Editing a two-helix minibinder against a DUF3310 domain-containing protein

A tryptophan at the very end of the target chain marks one edge of the site on this DUF3310 domain-containing protein. A largely hydrophobic helical surface runs from there to a second tryptophan in a loop, and the 65-residue binder lays both helices along it. All structures and outcomes here come from a structure prediction model, and none has been measured experimentally.

Target sequence: MGSIDLVNEPPHYNKGDIETIDYIVDVLGEYEAISYCHGNVLKYTGSRLWEKGKPIEDAKKAIWYLNKMIELMEKTKGVNW

Starting binder: QEDEEEIKEILKKLIKVIQKVIKIFKQLERKRFRRGDRRDRRRAREIEKYIKIYERLAKALKKLL

In silico complex, binder last:
Amino acid sequence: MGSIDLVNEPPHYNKGDIETIDYIVDVLGEYEAISYCHGNVLKYTGSRLWEKGKPIEDAKKAIWYLNKMIELMEKTKGVNW
Amino acid sequence: QEDEEEIKEILKKLIKVIQKVIKIFKQLERKRFRRGDRRDRRRAREIEKYIKIYERLAKALKKLL
């Protein structure tokens, strides 16, 4: 795994994060990809959001994963949910 | 950094997207409930877990506004 450090380029979504979700969808399917997004939402909205982290950046990351969940749910139209 | 207004704006956006996800899950849960078989009931219970988690999260975030 490459070093995805947010030190100098803290995007609200990284290329690696996009590729990981696409990989999970390809290998495991939309259910698992939605669950992966769910886990990241909890990660970025849990204790990290208000502790000695970066609350604005963490909130933007959570929003990104939530929007990805919406995309996946709409793409499937609930067929497998 | 002292970006209280920026923080509140991003929290409002976050809450809005969470509520959209909740709405979609509730729609999916209703479809499963209307069909009513055993597999649909099991899936509805799984969807309900997500709904409950996100409702709690939205409530917690609203308290920060």

Each design is made from, and compared with, the reference, meaning the best design so far. Residues belong to the binder unless identified as the target's.

1. F25E, R43L and I47M span both helices. Phe25 rests against target Met69, Met73 and Trp81, Arg43 hydrogen-bonds to target Tyr31 and touches target Trp81, and Ile47 grazes that tryptophan. The result is a large predicted loss, with no reliable placement of the binder. Putting a carboxylate among the methionines is a plausible cause, but the edits cannot be separated.

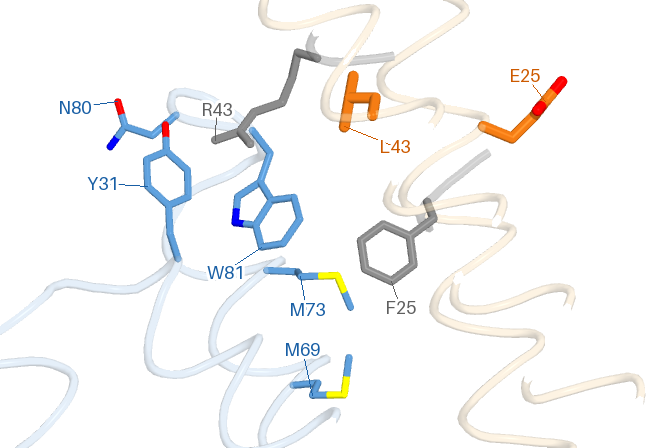
F25E and R43L overlaid on the reference pose near target Tyr31, Met69, Met73 and Trp81, with old side chains gray, new ones orange and target residues blue. Here and below, any dashes link polar atoms that lie close in one sampled model; the text follows the consensus of the predictions, so the two can differ.

2. L28M alters a first-helix leucine that only brushes target Gly78 and Trp81. The prediction is essentially unchanged, and the edit is not kept. Met28 settles against target Trp81 and Arg32 gains a hydrogen bond to the backbone of target Asn80, while Arg43 leaves the tryptophan. These shifts may cancel out.

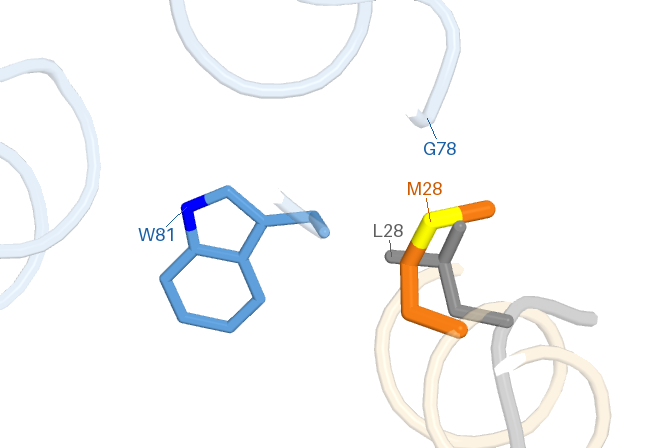
L28M beside target Gly78 and Trp81.

3. I10M, V17W and R43Y come together. In the first helix, Ile10 sits among target Ile56, Ala59, Lys60 and Ile63, and Val17 meets target Leu66; in the second, Arg43 spans target Tyr31 and Trp81. The design is computed to be strongly unfavorable, and its pose is uncertain. The bulky Trp17 may crowd the interface, though either other edit could be responsible.

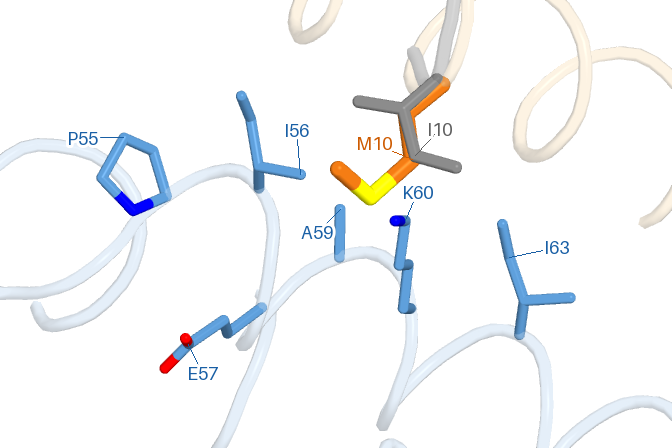
I10M overlaid on the reference pose among target Ile56, Ala59, Lys60 and Ile63.

4. Y54E replaces a second-helix tyrosine that hydrogen-bonds to target His38 and lies against target His38, Val41, Leu66 and Met69. A predicted loss follows. Glu54 keeps only the hydrogen bond, and contacts shift elsewhere, with Leu11 leaving target Trp50 and Arg43 losing its bond to target Tyr31. Glutamate may fit poorly here, which need not hold for every acidic side chain.

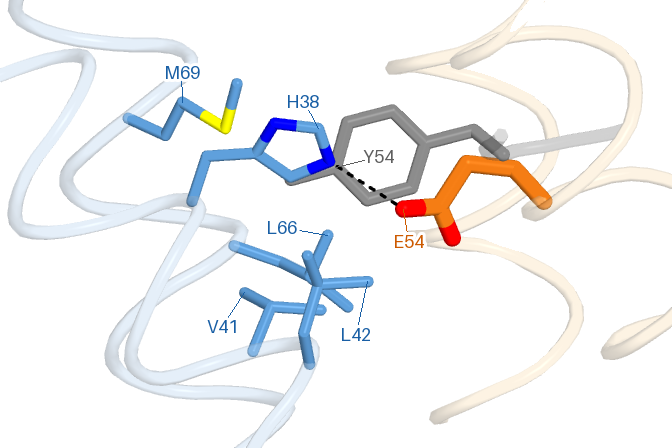
Y54E with target His38, Val41, Leu66 and Met69.

5. R43E, Y50F and L61E all fall in the second helix. Arg43 contacts target Tyr31 and Trp81, Tyr50 leans on target His38 and Trp81, and Leu61 has no consistent partner. The predicted loss is large. Phe50 preserves the ring's contacts, whereas Glu43 only skims target Asn80 and Trp81, and Glu61 hardly reaches target Thr45. The new acids therefore seem the likelier causes.

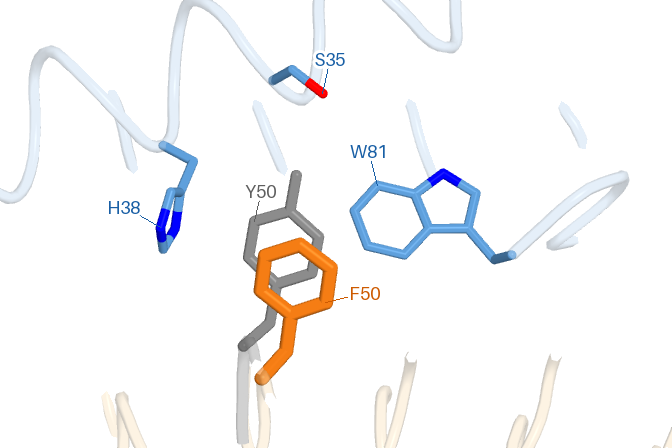
Y50F near target Ser35, His38 and Trp81.

6. R32I changes an arginine late in the first helix that touches target Trp81 and hydrogen-bonds to its backbone. The edit is computed to be favorable, and this design becomes the reference. Ile32 stays against the tryptophan without the bond, and Arg43 loses its bond to target Tyr31. However, Ile24 now reaches target Glu74, and Leu28 reaches target Met73 and Lys77. A compact hydrophobic side chain probably lets this end of the helix sit closer.

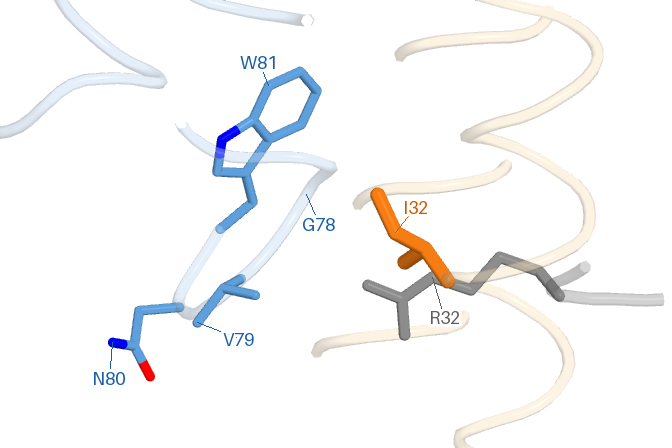
R32I beside target Gly78, Val79, Asn80 and Trp81.

7. I18L, Y50E and L61I are made on the new reference. Here Ile18 touches target Leu66, Tyr50 hydrogen-bonds to target Ser35 and rests on target His38, and Leu61 grazes target Leu49. The computed outcome is neutral, so the reference stands. Leu18 keeps its partner, Ile61 has none, and Glu50 stays on the histidine while bonding to target Tyr31. That bond may help offset those lost by Tyr50, Arg39 and Glu46.

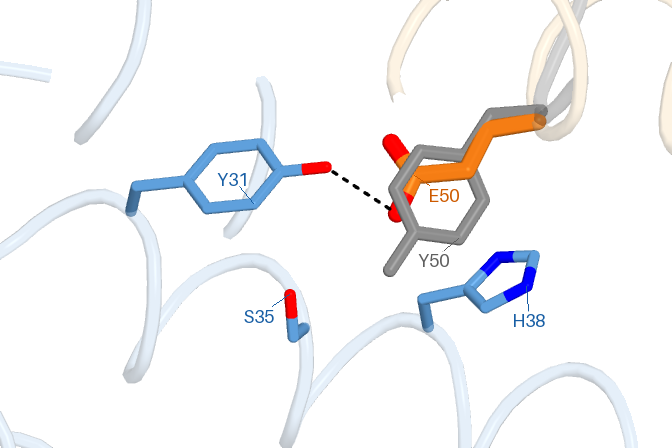
Y50E with target Tyr31, Ser35 and His38.

8. V17Q, L28V and I47F affect Val17, on target Leu66; Leu28, on target Met73, Lys77 and Trp81; and Ile47, also on that tryptophan. Together they bring a large predicted loss. Gln17 adds a hydrogen bond to target Asn67 and Phe47 stays on the tryptophan, but Val28 retains only target Trp81, and Ile24 leaves target Glu74. Lost packing may outweigh the new polar contacts, which include a salt bridge from Lys20 to target Glu74.

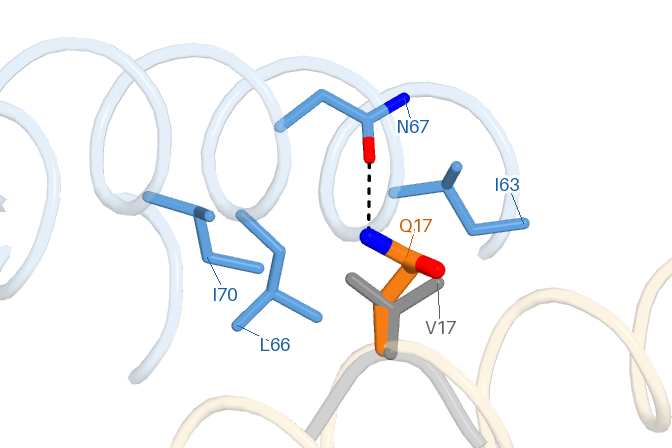
V17Q among target Ile63, Leu66, Asn67 and Ile70.

9. I32L, Y54F and L64F cover the length of the site. Ile32 touches target Trp81, Leu64 touches target Trp50, and between them Tyr54 bonds to target His38. The combination is computed to be highly unfavorable and yields no dependable pose. Phenylalanine cannot make the tyrosine's hydrogen bond, which may matter, as may the altered shapes beside either tryptophan.

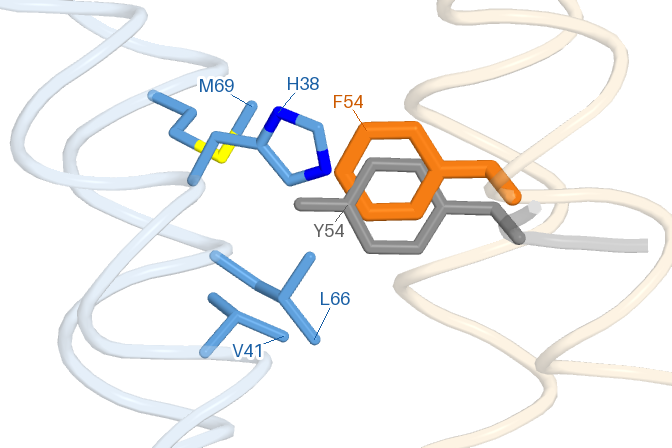
Y54F near target His38, Val41, Leu66 and Met69.

10. I7N puts an amide early in the first helix, where Ile7 covers target Pro55 and Ile56. This edit alone causes a large predicted loss. Asn7 keeps only target Ile56, Ile10 slips off target Ala59 and Ile63, and distant Ile24 leaves target Glu74. Ile7 appears to be a hydrophobic anchor that seats much of the helix.

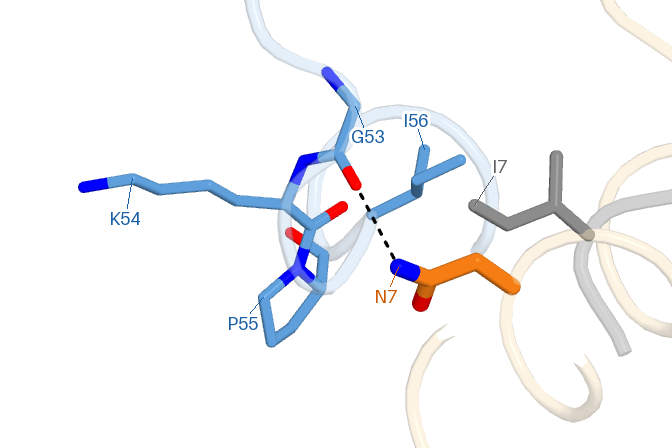
I7N beside target Pro55 and Ile56.

11. I24V, R43L and L61M are combined. Ile24 lies against target Ile70, Met73 and Glu74, Arg43 against target Tyr31 and Trp81, and Leu61 just reaches target Leu49. The predicted loss is severe, and the binder has no trustworthy position. Shortening Ile24 or removing the arginine could be responsible, but there are no contacts to judge by.

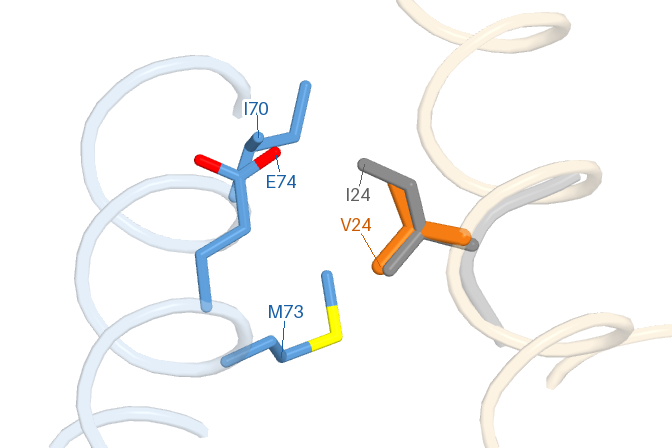
I24V with target Ile70, Met73 and Glu74.

12. L28I, R43E and L64I edit neighbors of both tryptophans. Leu28 meets target Met73, Lys77 and Trp81, Arg43 meets target Tyr31 and Trp81, and Leu64 meets target Trp50. This design is computed to be strongly unfavorable. Ile28 keeps only target Trp81, Glu43 scarcely reaches it, and Ile64 makes no lasting contact. Ile28 sheds the same partners as Val28, suggesting that branching near the backbone fits poorly, although neither edit is tested alone.

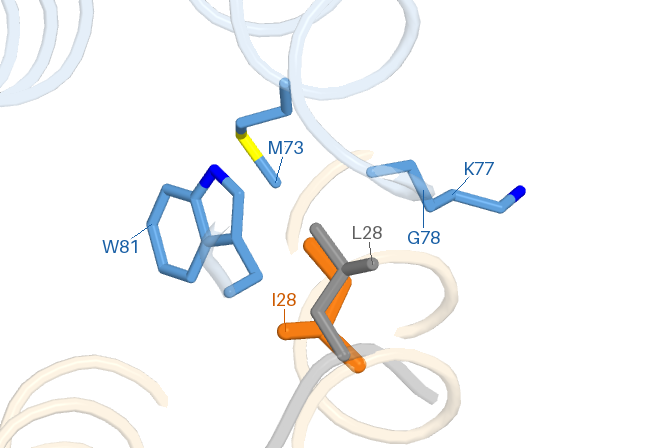
L28I near target Met73, Lys77 and Trp81.

13. R35Q replaces an arginine at the end of the first helix that hydrogen-bonds to the backbone of target Gly78. The outcome is a predicted loss. Gln35 finds no stable partner, Val21 and Leu28 leave target Met73, and Ile24 leaves target Glu74. Arginine's reach probably helps tether this end to the target's terminal loop.

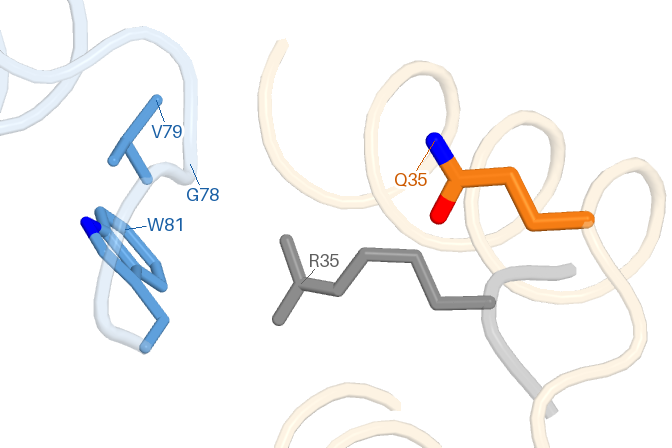
R35Q beside target Gly78, Val79 and Trp81.

14. K13V, L14Y and R43Q alter Lys13, which brushes target Ile63; Leu14, which rests on it; and Arg43, on target Tyr31 and Trp81. A large predicted loss results, leaving the pose unresolved. Tyrosine may be too big for position 14, but the other edits confound that reading.

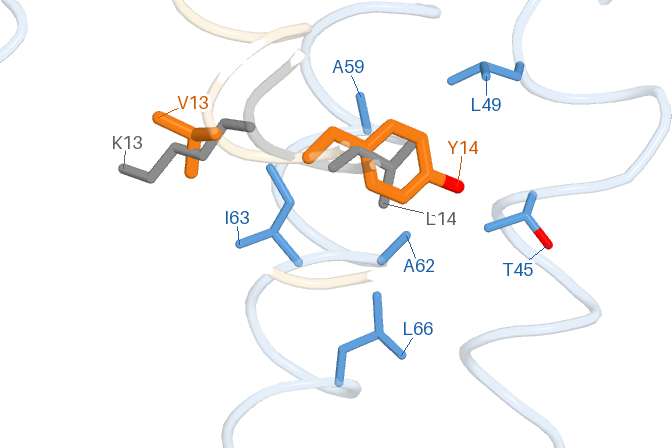
L14Y and K13V near target Thr45, Ala59, Ala62 and Ile63.

15. V17T, I18L and Y54D surround target Leu66, which all three old residues touch. Tyr54 also bonds to target His38 and contacts target Val41 and Met69. The set gives a predicted gain and becomes the reference. Thr17 and Leu18 remain on target Leu66, while Asp54 bonds to and lies against the histidine, giving up the ring's other contacts. Aspartate may fit there more neatly than the longer glutamate, but the contacts do not explain the gain, and no edit can be credited alone.

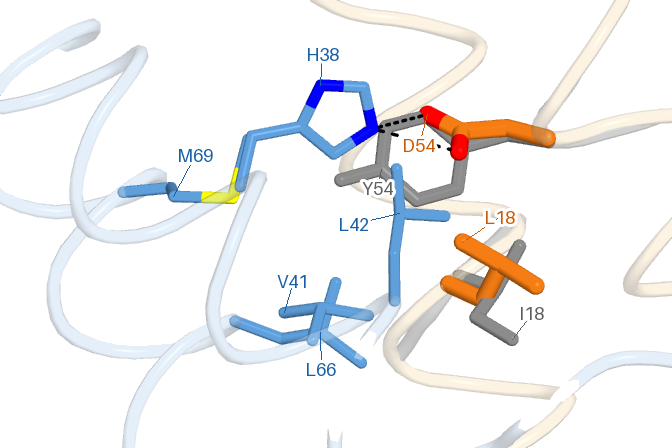
Y54D and I18L with target His38, Val41, Leu66 and Met69.

16. K20Q removes the charge from a first-helix lysine lying on target Ile70. The prediction stays about level, and the edit is not carried forward. Gln20 makes the same contact, suggesting that the side chain's carbon stem matters more here than its charge.

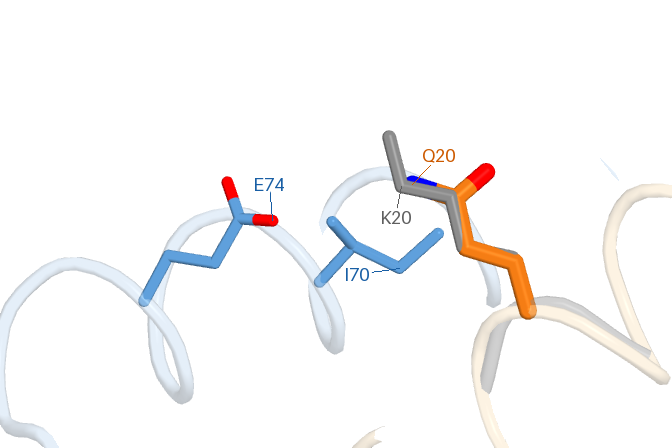
K20Q beside target Ile70 and Glu74.

The best design overall is design 15, which carries V17T, I18L, R32I and Y54D. It shows a large predicted gain over the start, with a confidently modelled interface.

Final binder: QEDEEEIKEILKKLIKTLQKVIKIFKQLERKIFRRGDRRDRRRAREIEKYIKIDERLAKALKKLL

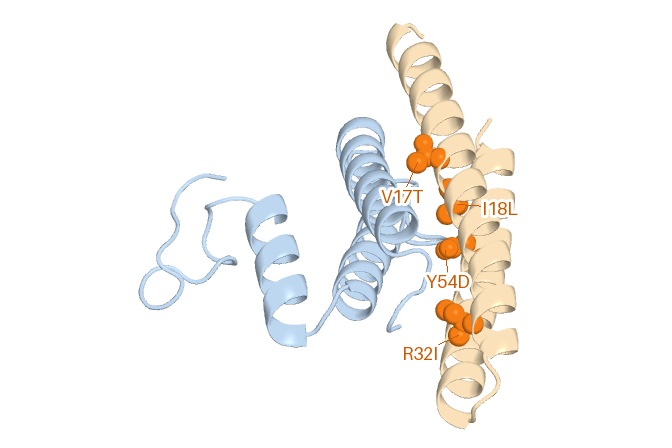
The final complex, with the target pale blue, the binder pale orange and the side chains changed from the start as orange spheres.

The predictions favor a continuous hydrophobic face on the first helix. Ile7, Ile10 and Leu14 cover the target from Pro55 to Ile63, and Leu18, Val21, Ile24 and Phe25 continue across target Leu66 to Glu74. Leu11 and Leu64 meet target Trp50, while Leu28, Ile32 and Ile47 gather around target Trp81. Single edits support isoleucine over asparagine at position 7, isoleucine over arginine at 32, and arginine over glutamine at 35. Methionine is tolerated at 28, glutamine at 20 and, in combination, threonine at 17.

On the second helix, the favored design uses hydrogen-bonding side chains: Glu46 to target Tyr31, Tyr50 to target Ser35, and Asp54 to target His38. Position 54 can do without a ring in that setting, although glutamate alone is computed to be unfavorable. Evidence from combined edits is weaker, but argues against a charge at 25, large aromatics at 14 or 17, and valine or isoleucine at 28. The predictions also favor keeping Arg43 against target Tyr31 and Trp81: it is never edited alone, but every design that replaces it shows a large predicted loss.